# Fitting a minibinder to the ascorbate-specific enzyme IIB

The target, the IIB component of a bacterial ascorbate-specific phosphotransferase, poses a mixed chemical problem. Its site combines a glycine-containing loop with exposed backbone groups, patches of methionine and other nonpolar side chains, and positively charged lysines. A binder has to cover the greasy surface while compensating the polar groups for any water it displaces.

Target sequence: MKTKVNILFVCGYGVGSSVMLQSVVQKALKKYSFEFEMEHTAAGEVGGFTGWADIYAISKKLIDVVSLDAGHGQYLIPIENIMDGETIGRQINEVVEAHFPEIISRT

Starting binder, a helical design of 63 residues: SRKMAVRAEMLATLLEHGEYLTARMTRDFILEALDFEGVEFSEDEINDLIREFLTKRAALRAQ

Predicted starting complex, target first:
Amino acid sequence: MKTKVNILFVCGYGVGSSVMLQSVVQKALKKYSFEFEMEHTAAGEVGGFTGWADIYAISKKLIDVVSLDAGHGQYLIPIENIMDGETIGRQINEVVEAHFPEIISRT
Amino acid sequence: SRKMAVRAEMLATLLEHGEYLTARMTRDFILEALDFEGVEFSEDEINDLIREFLTKRAALRAQ
């Protein structure tokens, strides 16, 4: 049984962007009631995560460069502002509520 | 100005989340954030922001 969502972040500039984005989103997700794991990768390496990732949080400027072969319940969130963790977190939660309700804790 | 507002937002985000960033990693974040905002900084402006963040982080650590 699935117990958590796997979130992949795709940034363009390097590990500093990814570390910051993960920290910003992790703080925003604290108020929600589901388990998650986070990873990050470069646009050219996304294909290696298709067996792991449930949610792809991708810079909207990279969407056209990233080759996603979507299928099997994978969901894409275009990132508008990497400093706006509240918006990104809300979008992630909306996907979880709609498509992964079994992982949501009610306690 | 919008440029100054974006600068302030970046600095605040760095101070809240950037405890372990190197100067190089700080630059990565600034470049990505500027790209999202559609705002351009000169190299001097980027370097000034990096230095301000690192200086303020060091001052906070000393408290």
């Amino acid at each position: 049984m699935k117990t958590k969502v796997n979130i992949l972040f795709v940034c363009g500039y390097g590990v500093g962007s990814s570390v910051m984005l993960q920290s910003v989103v992790q703080k925003a997700l604290k108020k929600y009631s589901f388990e998650f794991e986070m990873e990050h990768t470069a646009a050219g390496e996304v294909g290696g995560f298709t067996g792991w990732a449930d949610i792809y949080a991708i810079s909207k400027k990279l969407i056209d460069v990233v080759s996603l072969d979507a299928g099997h319940g994978q969901y894409l969130i275009p990132i508008e502002n990497i400093m706006d963790g509240e918006t990104i977190g809300r979008q992630i939660n909306e996907v979880v509520e709609a498509h992964f309700p079994e992982i949501i804790s009610r306690t | 100005s919008r440029k100054m507002a974006v600068r302030a937002e970046m600095l605040a985000t760095l101070l809240e989340h950037g405890e372990y960033l190197t100067a190089r990693m700080t630059r990565d974040f600034i470049l990505e954030a500027l790209d999202f905002e559609g705002v351009e900084f000169s190299e001097d402006e980027i370097n000034d922001l990096i230095r301000e963040f690192l200086t303020k982080r060091a001052a906070l650590r000393a408290q």

Every verdict on binding here is a prediction drawn from a modeled interface, so neither structures nor outcomes are measured. Each mutant is made from the current lead, the best design up to that point, and its replacements are carried forward only if it becomes the new lead. Replaced residues always belong to the binder.

## Mutant 1: E16W+E32R

E16, in helix 1, forms a salt bridge with target K27. E32, in helix 2, hydrogen-bonds to target S17 and the backbone of G12 and Y13. Against the starting design, E16W+E32R is predicted to bind far more weakly.

The mutant has no reliable modeled position on the target. Losing the salt bridge and putting a cation where a carboxylate meets the loop could both be costly, but their effects cannot be separated.

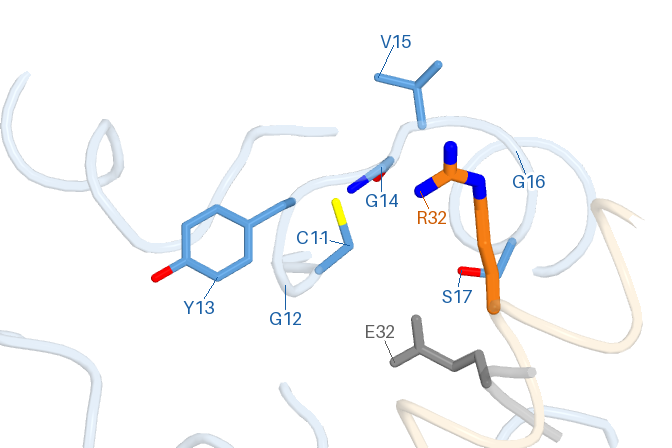
E32R is shown by target residues C11 to S17, with the old side chain gray, the new one orange and the target's residues blue. In every panel, a dashed line is a polar contact in that particular model; the discussion ignores those that don't recur across predictions.

## Mutant 2: H17D

H17, in helix 1, lies against target M20, S23, V24 and K27 and hydrogen-bonds to S23. What is modeled in this case is H17D, and it appears to impair binding.

D17 keeps the hydrogen bond and adds a salt bridge to target K27, but loses V24, while binder E16 stops packing against K27. The new charge pair probably cannot repay the loss of the ring's coverage.

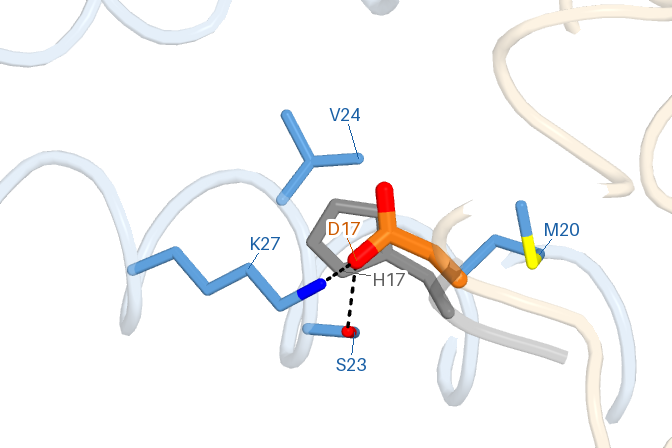
H17D is shown with target M20, S23, V24 and K27.

## Mutant 3: F29N+F36K

In helix 2, F29 covers target M20, I82 and M83, while F36 meets target S59 and I79 through I82. By prediction, F29N+F36K strongly disfavors complex formation.

No dependable bound arrangement emerges. Asparagine is probably a poor cover for the nonpolar patch, and lysine may be repelled by target K61, though neither is tested alone.

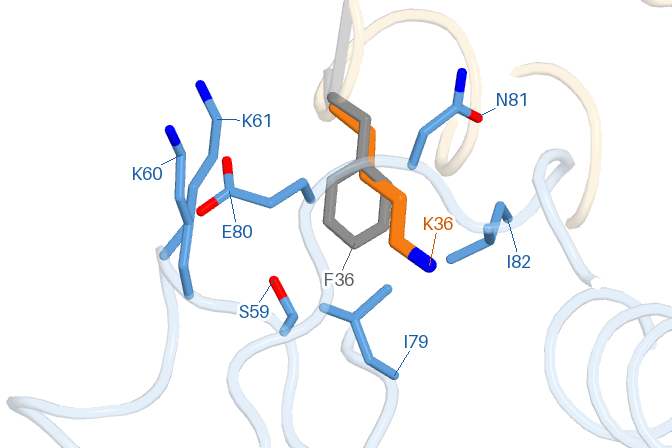
F36K is laid onto the earlier design's pose, near target S59 to K61 and I79 to I82.

## Mutant 4: D28L

D28, in helix 2, touches target Y13 and G14, hydrogen-bonds to the G16 backbone, and uses its own backbone to bond with target S17. Compared with the current lead, predicted binding for D28L is weaker.

L28 only grazes target S17, and the hydrogen bonds are gone. This loop seems to need a polar partner for its backbone, which a hydrocarbon side chain cannot supply.

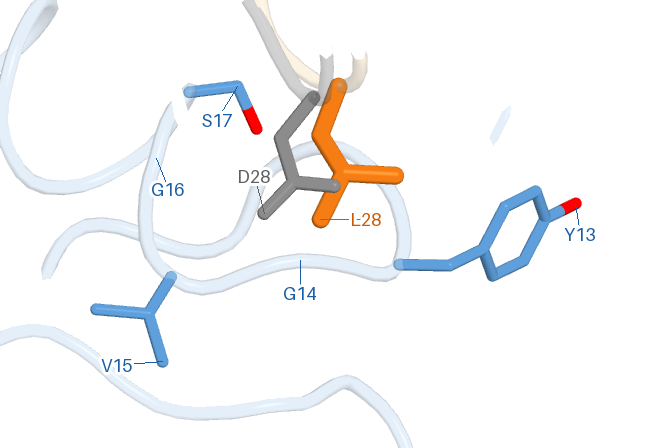
D28L is shown beside target residues Y13 to S17.

## Mutant 5: G18A

G18 sits in the loop after helix 1 and just brushes target M20. When G18A is modeled, it appears to impair binding severely.

A18 actually packs against target M20, so the contacts do not explain the loss. Glycine can adopt backbone angles that strain other residues, and the binder's turn may depend on that freedom.

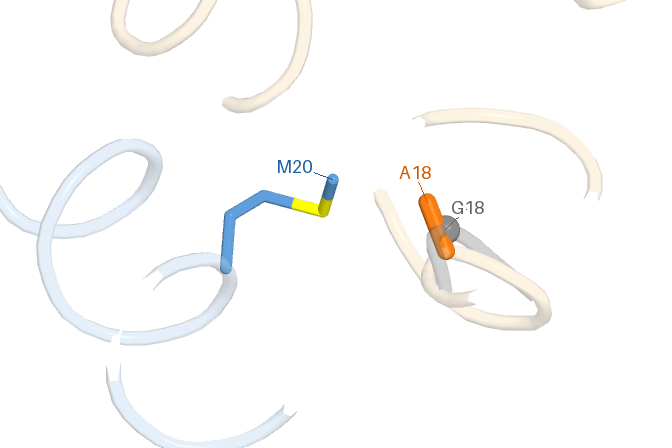
G18A is shown next to target M20.

## Mutant 6: E16W+H17L

E16 pairs with target K27, and its neighbor H17 rests on the same target helix, bonding to S23. E16W+H17L is expected to disfavor complex formation heavily.

The modeled complex is too uncertain to assign contacts. Neither new side chain can reproduce the original salt bridge or hydrogen bond, which suggests that nonpolar bulk is a poor trade for them.

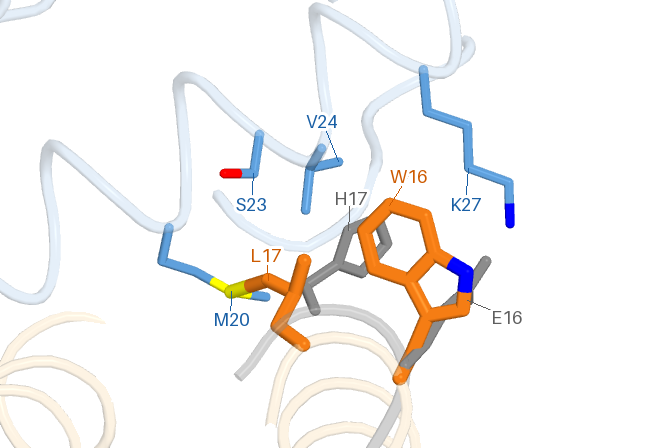
E16W+H17L is shown with target M20, S23, V24 and K27.

## Mutant 7: E9R+I50T

E9, in helix 1, touches target M83, whereas I50, in helix 3, has no lasting contact with the target. Relative to the current lead, E9R+I50T is predicted to bind more strongly, and it becomes the new lead.

R9 still touches target M83 and T50 stays off the interface, leaving no clear explanation in the contacts. A positive charge may suit nearby target D84, but neither replacement can be credited alone.

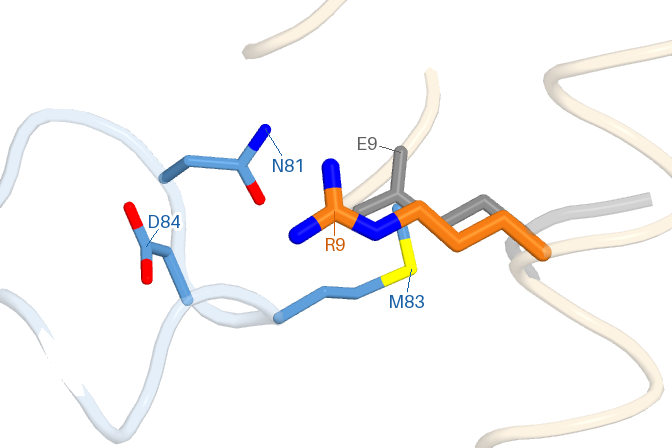
E9R is shown near target N81, M83 and D84.

## Mutant 8: L14V+M25I

L14, in helix 1, rests on target M20, and M25, in helix 2, on target G16 and V19. Here the model is of L14V+M25I, which appears to weaken binding greatly.

V14 scarcely reaches target M20, and binder T13 loses it too. I25 keeps its partners, but binder D28 loses its contact with target G14 and its bond to S17. Shorter, beta-branched side chains may shift how the helices settle.

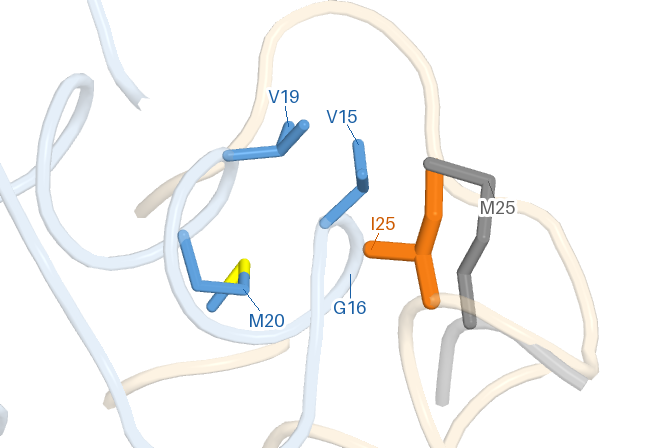
M25I is shown with target V15, G16, V19 and M20.

## Mutant 9: G18R+E32D

G18 lies at the edge of target M20, while E32 reaches the backbone of target G12 and Y13. The prediction is that G18R+E32D strongly disfavors complex formation.

R18 spreads over target V19, M20 and S23. D32 keeps the bond to target S17 but loses the backbone bonds and the contacts with C11 and I82. Aspartate, one methylene shorter, probably lacks the reach, although losing the glycine could explain much of the drop.

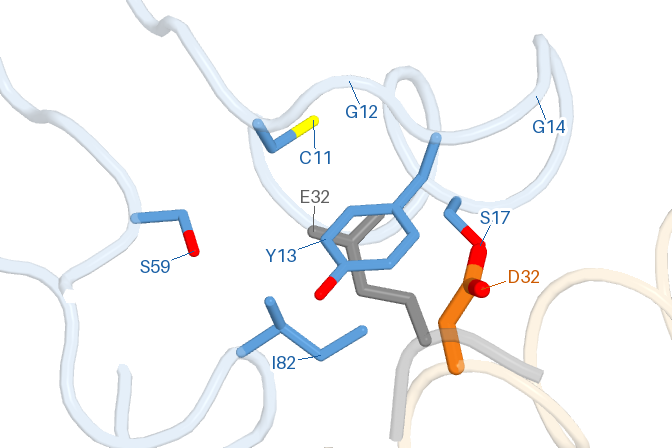
E32D is shown with target C11 to G14, S17, S59 and I82.

## Mutant 10: T13V

T13, in helix 1, contacts target M20 and M83. Set against the current lead, T13V has about equivalent predicted binding and is not kept.

V13 retains target M83 and gives up M20. Valine resembles threonine in shape, so the hydroxyl seems to contribute little here.

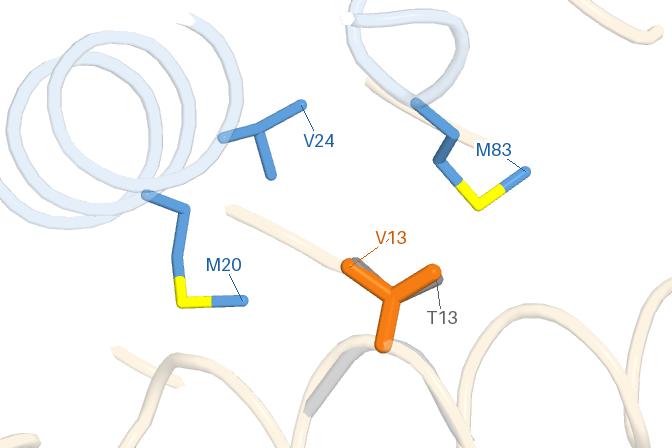
T13V is shown with target M20, V24 and M83.

## Mutant 11: L14R+G18M

L14 presses against target M20, which G18 only skims. As modeled, L14R+G18M appears to impair binding severely.

The binder cannot be placed with confidence. Arginine may bring a charge into nonpolar packing, but G18A has already shown that replacing the glycine can be enough for a large predicted loss.

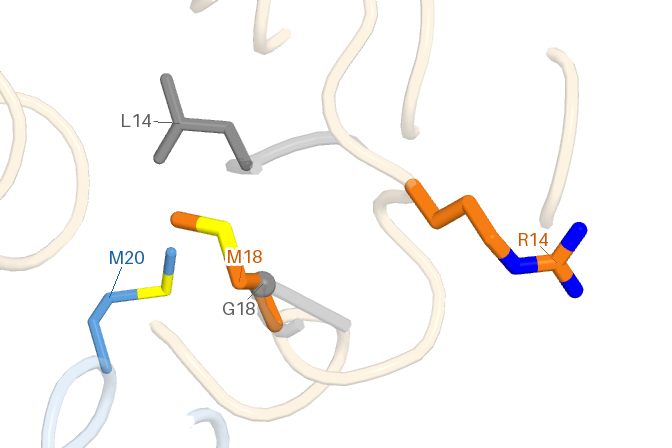
L14R+G18M is laid onto the earlier design's pose beside target M20.

## Mutant 12: L14M+H17Y

L14 and H17 share target M20, and H17 also bonds to target S23. L14M+H17Y is computed to make complex formation much less favorable.

Y17 covers the same target residues as histidine but lacks the hydrogen bond. M14 hardly meets target M20, and binder T13 and E16 lose packing as well. The new shapes may disturb the fit along helix 1.

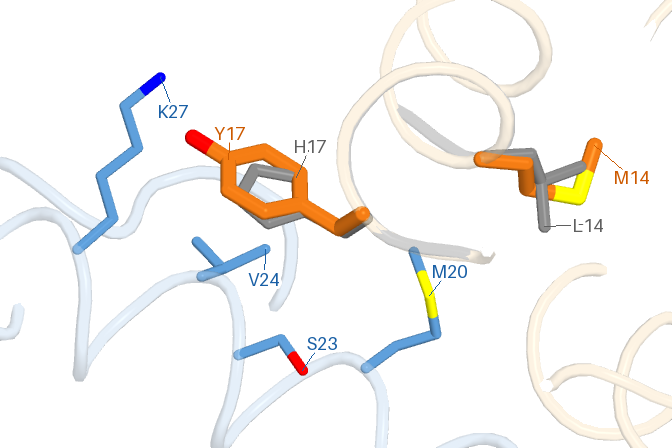
L14M+H17Y is shown with target M20, S23, V24 and K27.

## Mutant 13: T26V

T26 belongs to helix 2 and makes no persistent contact with the target. Predicted binding for T26V is about the same as for the current lead, which stays in place.

V26 does not engage the target either. A similarly sized replacement outside the interface presumably changes little.

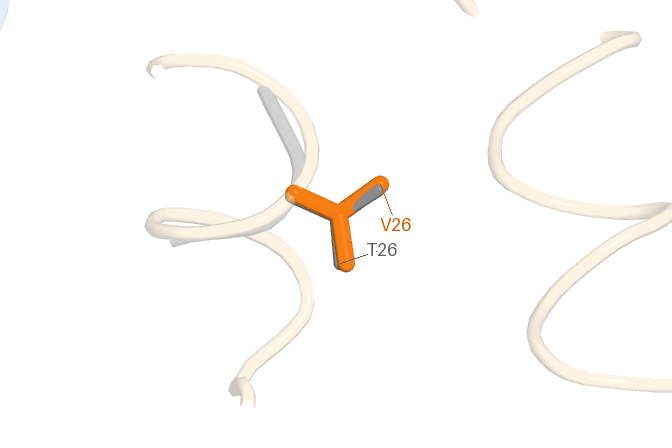
T26V is shown with no target residue close enough to draw.

## Mutant 14: L21P+F29I

L21, in the loop between helices 1 and 2, touches target V19 and M20. F29 lies over target M20, I82 and M83. The modeled pair, L21P+F29I, appears to reduce binding sharply.

No trustworthy complex results. Proline may distort the loop, and isoleucine may fail to fill the space left by the aromatic ring.

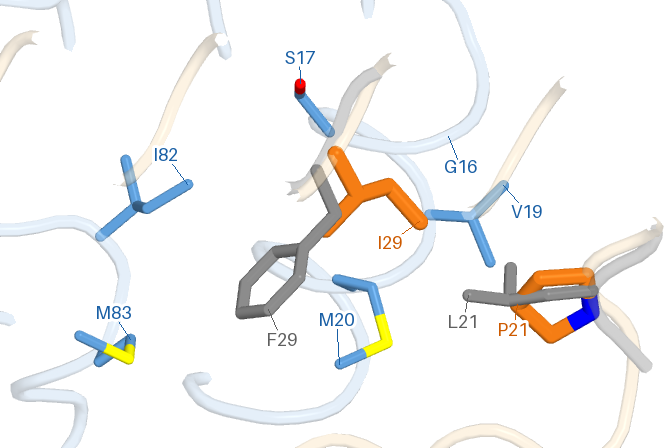
L21P+F29I is laid onto the earlier design's pose, with target G16, S17, V19, M20, I82 and M83.

## Mutant 15: A33W+F36Y

In helix 2, A33 sits against target M83, and F36 against target S59 and I79 through I82. A33W+F36Y is predicted to disfavor complex formation strongly.

W33 touches target M83, but binder R9 and M10 no longer do, and Y36 keeps only target E80. Added bulk, perhaps chiefly the tryptophan, may wedge the surfaces apart.

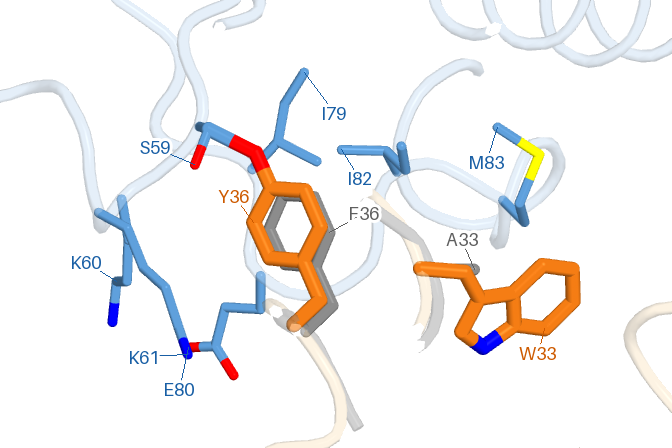
A33W+F36Y is shown with target S59 to K61, I79, E80, I82 and M83.

## Mutant 16: G18L+A33Y

G18 makes glancing contact with target M20, and A33 meets target M83. Next to the current lead, G18L+A33Y is expected to bind far more weakly.

The placement is too uncertain to interpret. Both replacements enlarge very small residues, so a strained turn and crowding at target M83 are plausible causes.

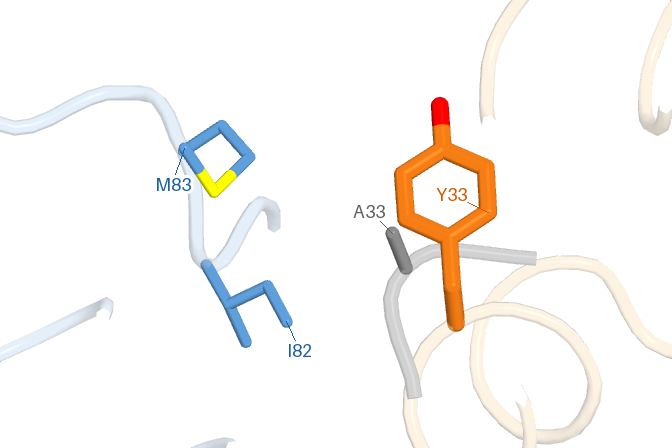
A33Y is shown beside target I82 and M83.

## Mutant 17: H17R

H17 spans target M20, V24 and K27 while bonding to S23. In the model, H17R appears to impair binding.

R17 bonds to both the side chain and backbone of target S23 but loses V24, and binder T13 slips off target M83. Aspartate also lost V24, suggesting that histidine's fit matters more than adding a charge of either sign.

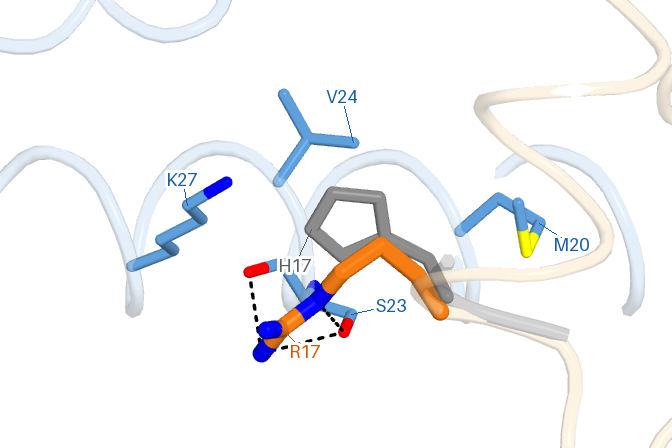
H17R is shown with target M20, S23, V24 and K27.

## Mutant 18: E37F

E37, in helix 2, hydrogen-bonds to target N81 and touches M83. E37F is predicted to favor complex formation, and it joins E9R+I50T in the current lead.

F37 gives up the hydrogen bond and stays against target M83. Binder E32 switches a bond from target S17 to S59, binder D35 gains one to target Y13, and binder F36 leaves target S59 and I79. An aromatic ring probably suits methionine better than a carboxylate does, though these rearrangements may also contribute.

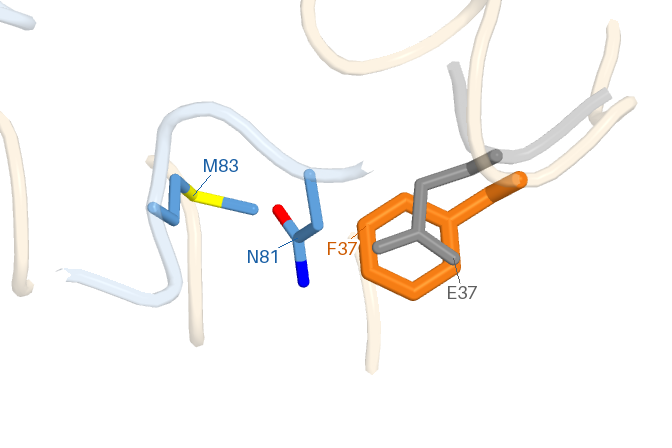
E37F is shown beside target N81 and M83.

## Mutant 19: D28Q+F36D

D28 touches target Y13 and G14 and bonds to the G16 backbone, while F36 now contacts only target E80 and N81. Versus the current lead, D28Q+F36D has stronger predicted binding, and both replacements are kept.

Q28 bonds to the backbone of target V15 and G16, and through its own backbone to S17. D36 keeps both contacts, forms a salt bridge with target K61 as binder D35 loses its own, and bonds to the target I82 backbone. Binder R9 also gains a bond to the target M83 backbone. Better polar pairing is the likely reason, but each replacement's share is unknown.

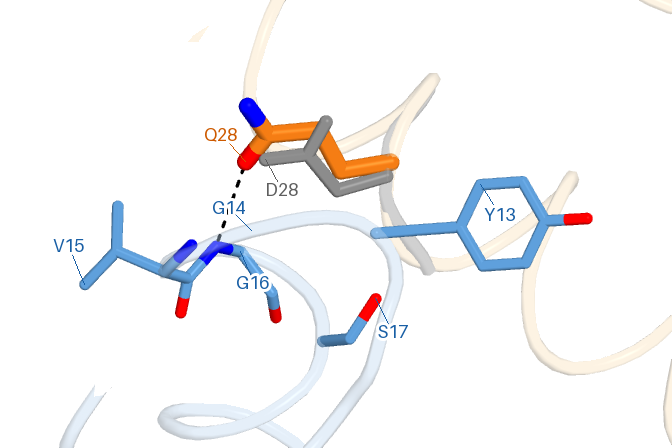
D28Q is shown beside target residues Y13 to S17.

## The resulting design

The best design overall carries E9R+D28Q+F36D+E37F+I50T. It is predicted to bind far better than the starting design, and its interface is modeled with confidence.

Final sequence: SRKMAVRARMLATLLEHGEYLTARMTRQFILEALDDFGVEFSEDEINDLTREFLTKRAALRAQ

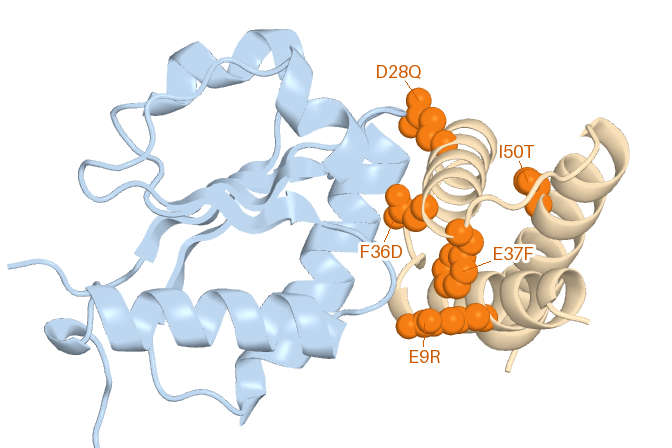
The whole final complex is shown with the target pale blue, the binder pale orange and the side chains that differ from the start as orange spheres.

## What this target wants from a binder

Along target G12 to S17, the predictions favor polar side chains that can reach the backbone, namely glutamate at binder position 32 and a hydrogen-bond acceptor such as glutamine at 28. Near target K61, position 36 need not be aromatic, since aspartate is favored there, at least alongside Q28 and F37.

Around target M20, I82 and M83, they favor close nonpolar packing from binder L14, L21, F29 and F37, with a small residue at 33. Only F37 is supported by a single replacement, and the rest is inferred from pairs. Histidine is the best residue tried at binder position 17, combining a bond to target S23 with contact at V24. Binder R9 and T50 are supported only together.

The predictions argue against replacing binder G18, putting leucine at 28, or exchanging H17 for aspartate or arginine. Less directly, they discourage shortening E32, reversing its charge, or crowding position 33. An added contact seems to help only when the surrounding fit survives.